# A nanobody against a methyltransferase DNA-binding domain

The target is an Actinomycetes protein containing a methylated-DNA-[protein]-cysteine S-methyltransferase DNA-binding domain.

Target sequence: MDSVTDRVVEVVDSIPEGRVMTYGAVARVAGTGARAVGRVLHDGGHDIPWWRVVDAGGRPYGAATEYVRKRFLEESTPLDVDRRGTVVNLATASWSPDERHA

Starting nanobody (VHH): EVQLVESGGGLVQPGRSLTLSCAASGFIFRGSPMGWYRQAPGKQRELVAAIRREEIEYADSVKGRFTISRDNAKNSIYLQMNSLRPEDTALYYCAIAFPGRKVRIRDSTYDYWGQGTQVTVSS

Modelled complex:
Amino acid sequence: MDSVTDRVVEVVDSIPEGRVMTYGAVARVAGTGARAVGRVLHDGGHDIPWWRVVDAGGRPYGAATEYVRKRFLEESTPLDVDRRGTVVNLATASWSPDERHA
Amino acid sequence: EVQLVESGGGLVQPGRSLTLSCAASGFIFRGSPMGWYRQAPGKQRELVAAIRREEIEYADSVKGRFTISRDNAKNSIYLQMNSLRPEDTALYYCAIAFPGRKVRIRDSTYDYWGQGTQVTVSS
């Protein structure tokens, strides 16, 4: 297991319930690229809240849309109700590790 | 999104063996927790065996007789049941969970269940 994977796992595991990060934001914190973040999450070998990572438009990983929508509802994740599908309201739901210090 | 199909159940005499199979299809994470549960008439559903990555757990009543295994290439798990007893008679279910909910194997909050395959152990 390489150090990039460990850093991505640590960042994603820190995202609180009801909050999300974009792939790019996770990548910046972990010191890697967004494609590497996607590969780590898709592998599924890590017991982390992968559904809390979304694209820049607030859309979750599309292959599990019904499952992810259920998780978002359970966690009270703010959704953008004016857009079709499951779209997270990034203005209210975006999170960064810097918020842990505040 | 996920379908689970169990097979391999049947009627067998005590002391004999059966192998159950469960094939998962659809969107599946590598290493997702999977397990076998069983329910006899009038009883609560109970864990038989579960597997997550390298962690395997068995119910005390089947230890040493049953073996769970996984074939990731086929998205399948198996249950080898040896030395079958009448009390093993039950409907056997396969289940799978998506990762990330931090559940223990025994405290299963499995997301998808199969229809079950009947095992009957009788003379």

The site includes the target's stretch from L41 to W51, with its glycine-containing loop, a second stretch from Y61 to R71, and the helical residue D13. Numbering is sequential along each chain, without an antibody scheme, and every substitution is in the binder. All structures and binding changes here are computed predictions, not observations.

## The CDRs along the target's loops

Problem: Binder R53, in CDR2, rests against target G45. Would the binder be predicted to bind better or worse after R53W?

Solution: Worse, apparently. No reliable pose emerges, but a rigid indole may fit this loop less easily than a flexible chain.

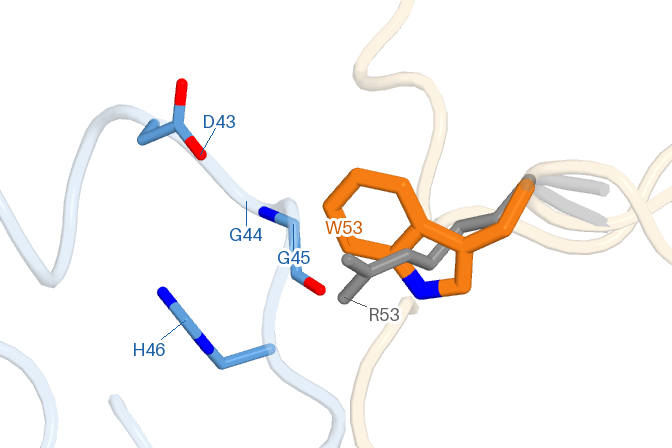
R53W overlaid on the earlier pose, with the old side chain gray, the new one orange, and target D43, G44, G45 and H46 blue. Each close-up shows one of several predicted models, with close polar atoms joined by dashes; the text counts only contacts that most of the models share.

Problem: Binder F29, in CDR1, nestles among target H42, G44 and W50. With F29V, would the modelled complex be more or less stable?

Solution: Less stable. The placement is uncertain, though valine is probably too short to span what the ring covers.

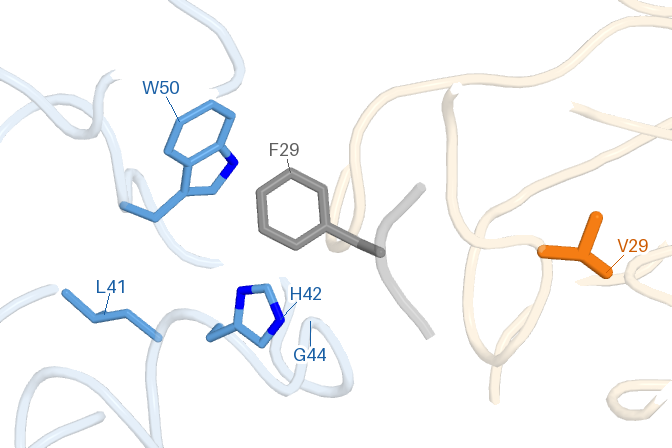
F29V on the earlier pose, with target L41, H42, G44 and W50.

Problem: Binder F27, also in CDR1, lies against target Y61, A63 and A64, while binder F29 meets target H42, G44 and W50. Is F27K/F29Y an upgrade?

Solution: No, a predicted downgrade, without a dependable pose. A charge on a largely nonpolar patch or a crowded hydroxyl could be responsible, and the pair cannot tell us which.

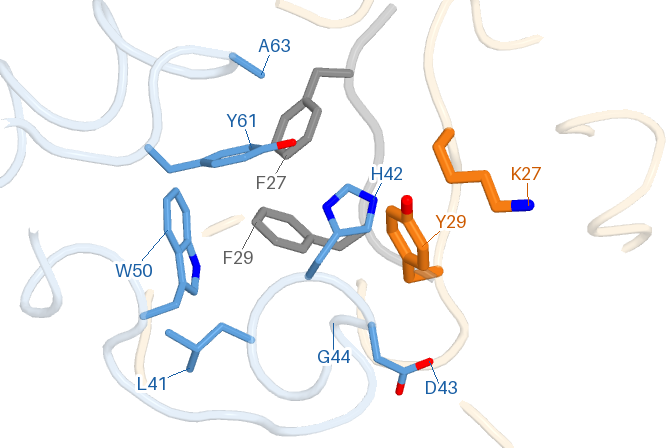
F27K/F29Y on the earlier pose, with target H42, G44, W50, Y61 and A63.

Problem: Binder R30, in CDR1, touches target D43, and the backbone of binder G100, in CDR3, hydrogen-bonds to target D47. Does R30S/G100F leave predicted binding increased, decreased or unchanged?

Solution: Decreased. The new contacts are unresolved. Serine may lose reach, or phenylalanine may disturb a turn that suits glycine.

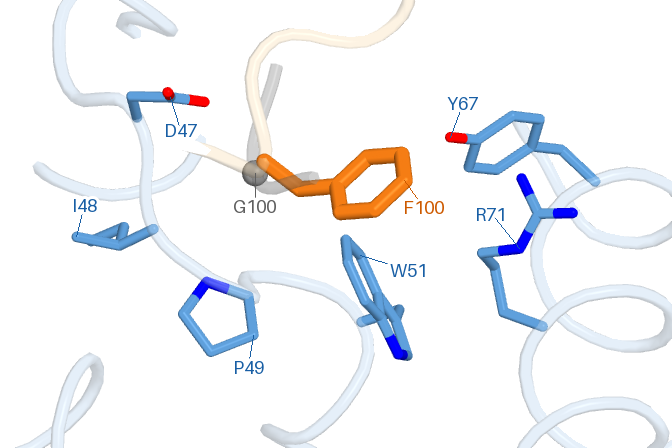
G100F on the earlier pose, with target D47, I48, P49, W51, Y67 and R71.

Problem: Binder R52, in CDR2, forms a salt bridge with target D47. Is R52Y predicted to strengthen or weaken binding?

Solution: Predicted to weaken it. The geometry is unclear, but neutral tyrosine cannot keep the charge pair, a plausible cost.

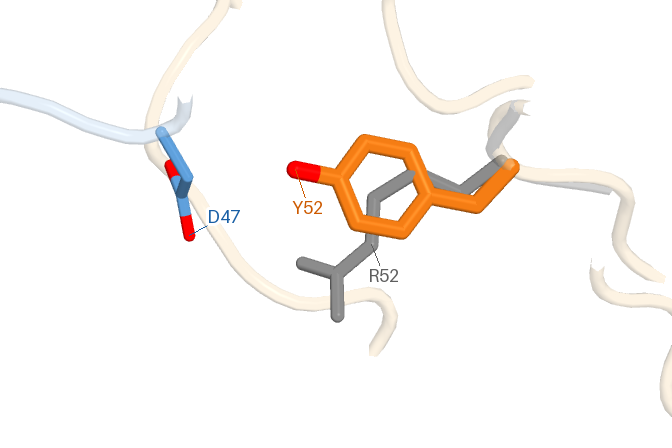
R52Y on the earlier pose, with target D47.

Problem: Binder F27 covers target Y61, A63 and A64. Before F27L goes on an order sheet, should we expect it to hurt binding?

Solution: Yes, predicted binding suffers, and no trustworthy pose results. Leucine is also nonpolar, so hydrophobicity alone seems insufficient here.

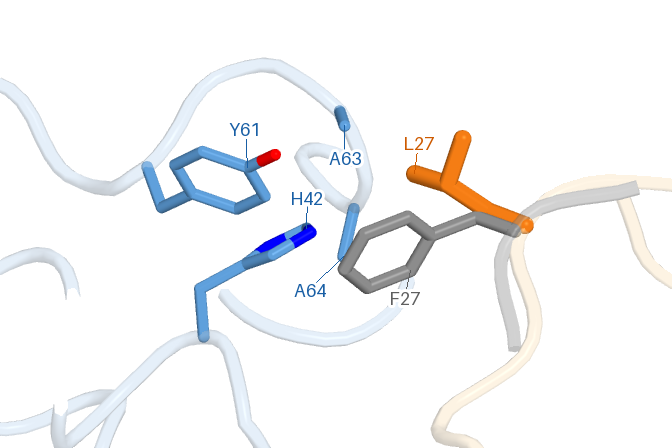
F27L on the earlier pose, with target H42, Y61, A63 and A64.

Problem: Return to binder R53, against target G45. Would predicted binding be better or worse after R53K?

Solution: Better, and this variant becomes the current lead. Lysine keeps the packing and hydrogen-bonds to the backbone of target G45, perhaps because its compact tip fits the exposed loop. Elsewhere, binder R30 gains a backbone-to-backbone hydrogen bond with target G45, and binder R101 a salt bridge with target E74.

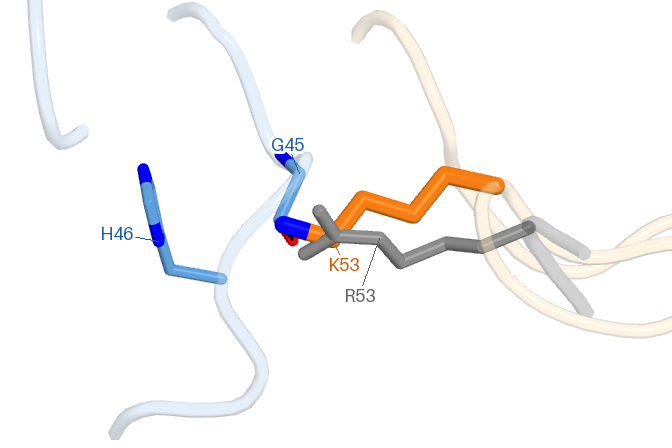
R53K with target G45 and H46.

## Around target G45, W50 and Y61

Problem: Binder F98, in CDR3, sits against target W50 and Y67. With F98A, would the modelled complex be more or less stable?

Solution: Much less stable, with no settled pose. A methyl group presumably leaves a gap beside these aromatic rings.

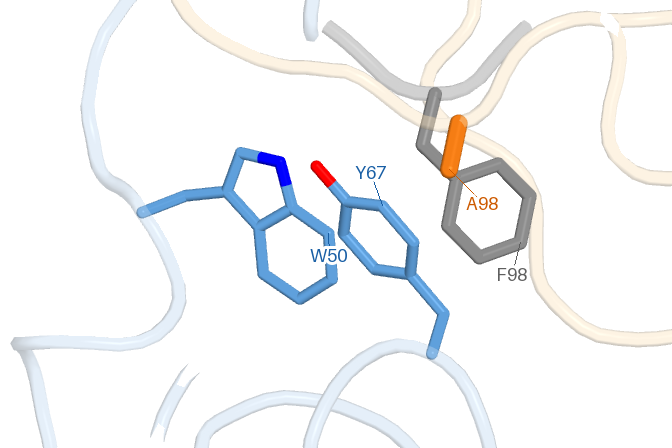
F98A with target W50 and Y67.

Problem: Binder R30 and K53 both hydrogen-bond to the backbone of target G45, and K53 also packs there. Is R30Y/K53Y an upgrade?

Solution: No, a large predicted downgrade, with uncertain contacts. A poorly fitting ring at binder position 53 would echo R53W, but R30Y may share the blame.

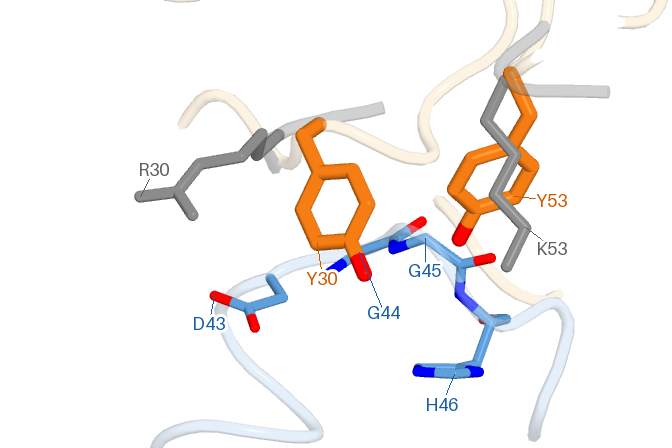
R30Y/K53Y on the earlier pose, with target D43, G44, G45 and H46.

Problem: Take binder F98 again, against target W50 and Y67. Is predicted binding increased, decreased or unchanged by F98I?

Solution: Greatly decreased, and the binder cannot be placed reliably. Together with F98A, this suggests that the patch prefers a flat ring to aliphatic side chains.

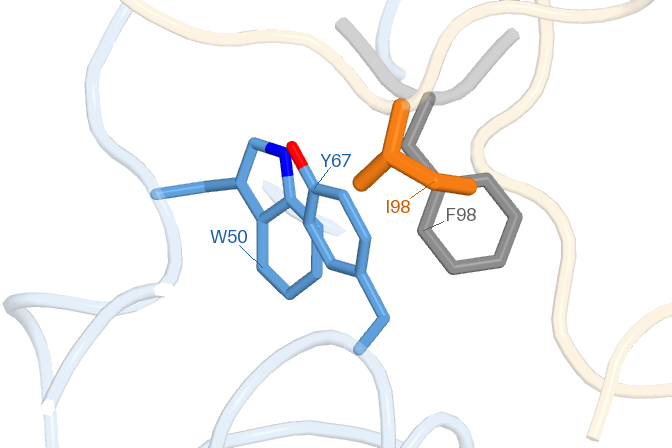
F98I with target W50 and Y67.

Problem: Binder P33, in CDR1, has no persistent contact with the target. Is P33I predicted to strengthen or weaken binding?

Solution: Predicted to strengthen it greatly, so P33I joins the current lead. Isoleucine makes no persistent contact either. Binder E1 gains packing against target E66, while binder R30 loses its backbone bond to target G45. These contacts do not explain the gain; a change in loop shape is one possibility.

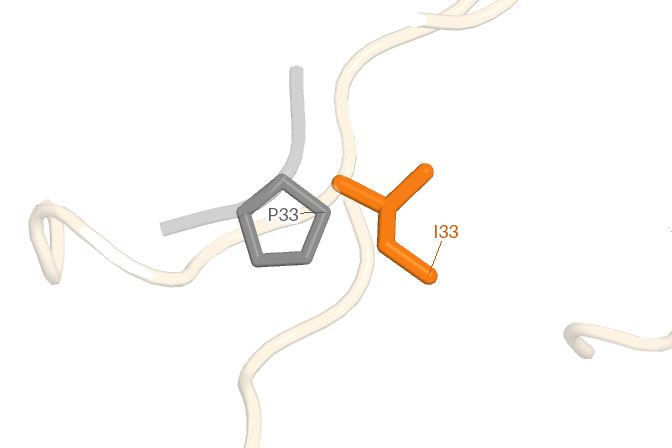
P33I, with no target residue close enough to draw.

Problem: Binder F27 now contacts target Y61 and A63, and binder V103, in CDR3, grazes target D47. Should we expect F27T/V103Q to hurt binding?

Solution: No, it helps in the prediction, and both substitutions enter the current lead. Binder T27 hydrogen-bonds to the backbone of target A63, while binder Q103 still only grazes target D47. Binder F29 gains packing against target G44 and Y61, and binder R30 a backbone-to-backbone bond with target D43. A small polar residue may let CDR1 settle closer, but neither substitution is tested alone.

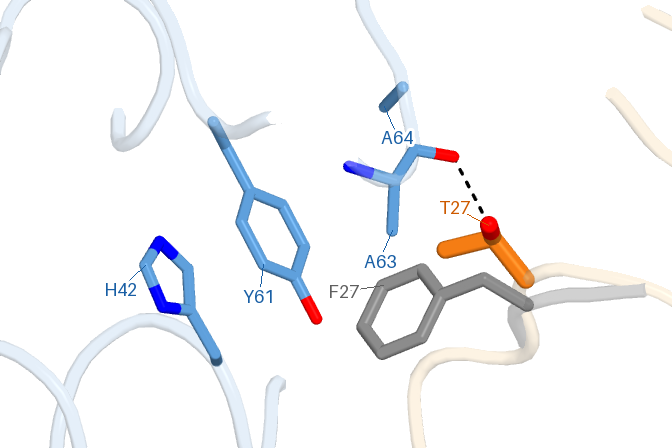
F27T with target H42, Y61, A63 and A64.

## CDR3 and its neighbours, from target D47 to R71

Problem: Binder F98 meets target W50 and Y67, while binder K102 forms a salt bridge with target D13 and hydrogen bonds with target D47. Would predicted binding be better or worse after F98A/K102R?

Solution: Far worse, with no credible pose. F98A alone is damaging enough to account for this, so we learn little about K102R.

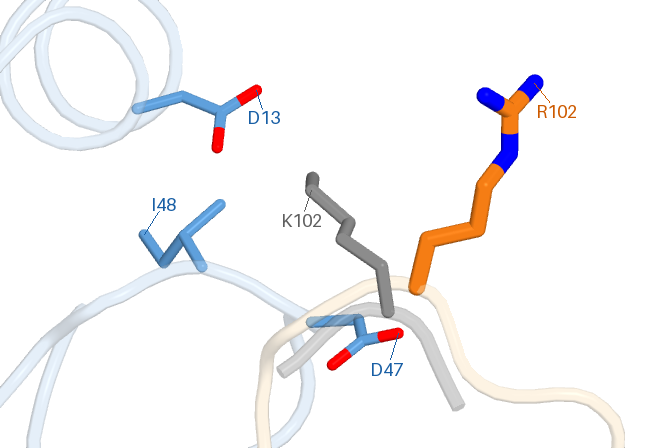
K102R on the earlier pose, with target D13, D47 and I48.

Problem: Binder Y112, in CDR3, just brushes target Y67. With Y112F, would the modelled complex be more or less stable?

Solution: About equally stable, and the current lead keeps tyrosine. Phenylalanine makes the same glancing contact, so the hydroxyl seems dispensable. Binder E1 gains a hydrogen bond to the backbone of target A64, and binder R30 loses packing against target D43.

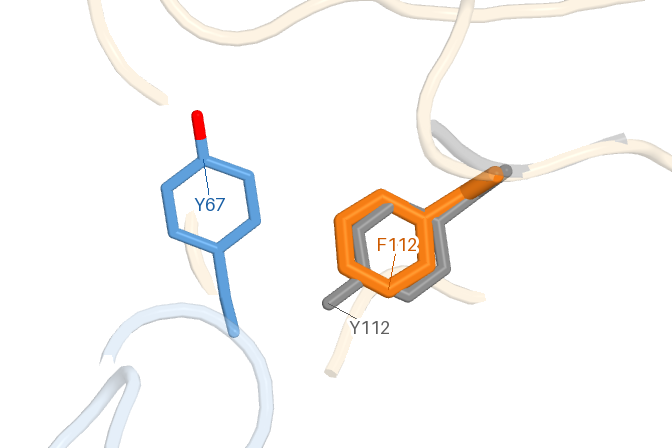
Y112F with target Y67.

Problem: Binder F29 now sits among target H42, G44, W50 and Y61, and binder Y112 skims target Y67. Is F29W/Y112F an upgrade?

Solution: No, a large predicted downgrade, and the pose is unresolved. Since Y112F alone is about neutral, F29W is the likely cause, perhaps because indole overfills the space.

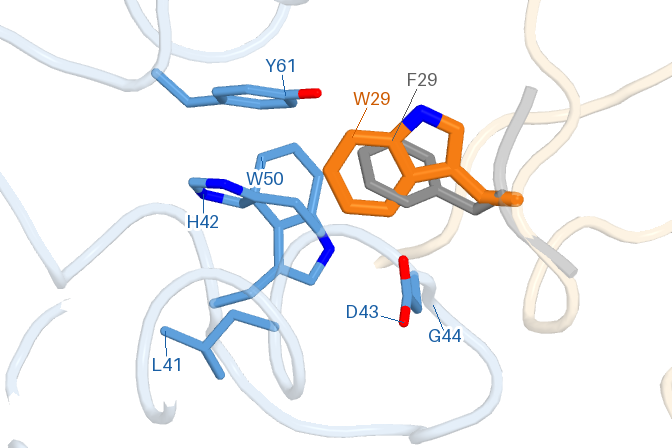
F29W with target L41, H42, D43, G44, W50 and Y61.

Problem: Binder R101 bonds through its backbone to target D47 and leans on target W51 and the like-charged R71. Binder Y112 lightly touches target Y67. Does R101K/Y112N leave predicted binding increased, decreased or unchanged?

Solution: Decreased. Lysine keeps the backbone bond and the nearby like charge but loses the packing, and asparagine makes no lasting contact. Binder F29 loses target G44, while binder R30 loses packing on target D43 and changes its hydrogen bond there. Reduced packing may explain the result, through either substitution.

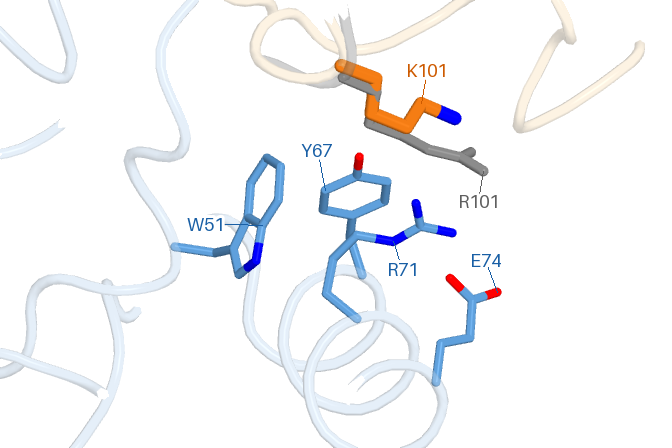
R101K with target W51, Y67, R71 and E74.

Problem: Binder D111, in CDR3, rests on target Y67 and forms a salt bridge with target R71. Is D111N predicted to strengthen or weaken binding?

Solution: Predicted to weaken it sharply, leaving no firm pose. Asparagine is nearly the same size, which points to the lost charge.

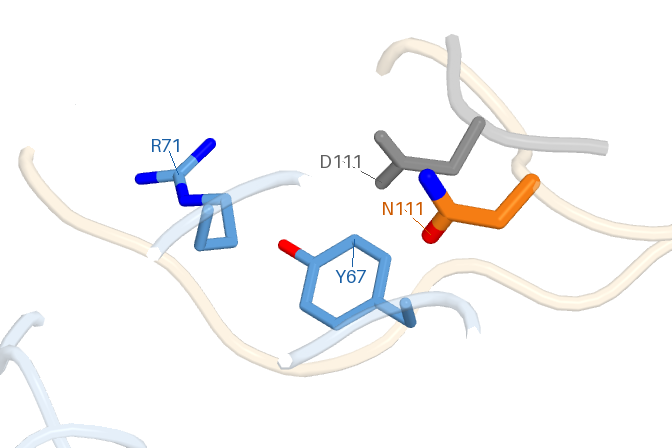
D111N with target Y67 and R71.

Problem: Stay with binder D111 and its target partners Y67 and R71. Before ordering D111Q, should we expect it to hurt binding?

Solution: Yes, predicted binding suffers badly. The contacts are uncertain, but a longer neutral amide apparently cannot replace the carboxylate either.

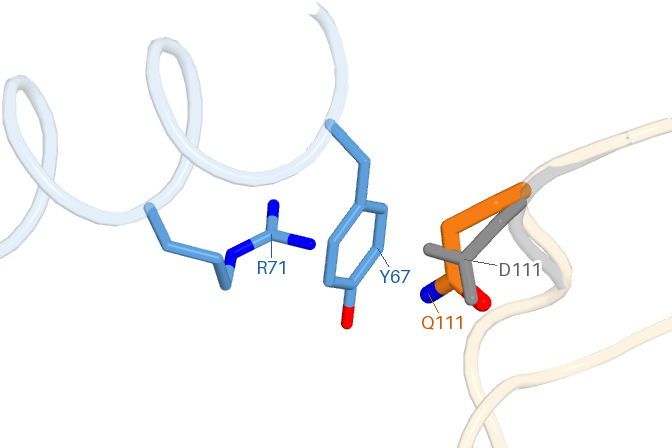
D111Q on the earlier pose, with target Y67 and R71.

Problem: Binder F29 contacts target H42, G44, W50 and Y61, and binder R101 contacts target D47, W51 and R71. Would predicted binding be better or worse after F29L/R101E?

Solution: Far worse, with no reliable placement. Glutamate might attract target R71, but it could also be repelled by target D47 and E74, and leucine gives up the ring. These effects cannot be separated.

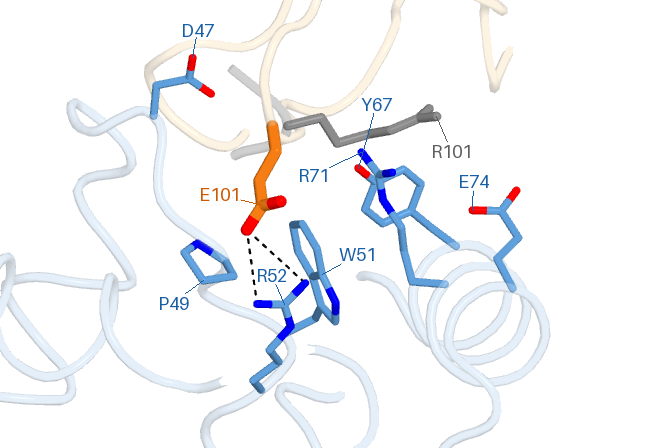
R101E with target D47, P49, W51, R52, Y67, R71 and E74.

## The whole interface

The best design carries F27T/P33I/R53K/V103Q. It is predicted to bind far better than the start, and its interface is modelled with confidence.

Final sequence: EVQLVESGGGLVQPGRSLTLSCAASGTIFRGSIMGWYRQAPGKQRELVAAIRKEEIEYADSVKGRFTISRDNAKNSIYLQMNSLRPEDTALYYCAIAFPGRKQRIRDSTYDYWGQGTQVTVSS

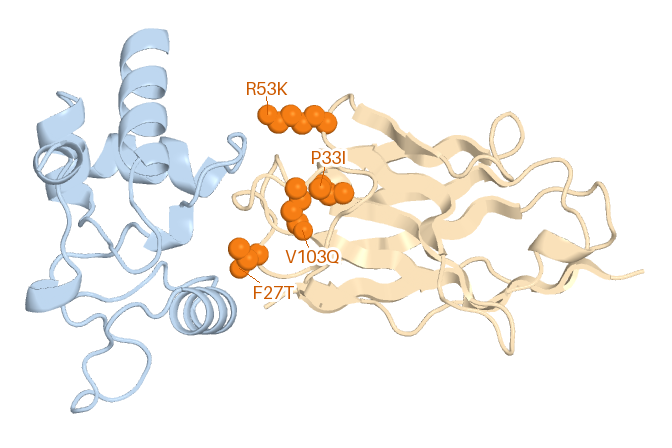
The final complex, with the target pale blue, the binder pale orange and side chains that differ from the start as orange spheres.

What does this target want? The predictions favor phenylalanine at binder positions 29 and 98, both against target W50, and aspartate at binder position 111, paired with target R71. Along the target's loops, they favor lysine at binder position 53, bonding to target G45, and threonine at 27, bonding to target A63, though threonine is tested only alongside glutamine at 103. They also strongly favor isoleucine over proline at binder position 33, despite its lack of steady contact.

The favored design keeps binder R101 against target W51, binder K102 paired with target D13, and the CDR3 backbone bonded to target D47 and W50, although no variant isolates these contributions. The predictions argue against shrinking or enlarging binder F29, trading the ring at 98 for an aliphatic group, neutralizing 111, or placing bulky aromatics at 52 or 53.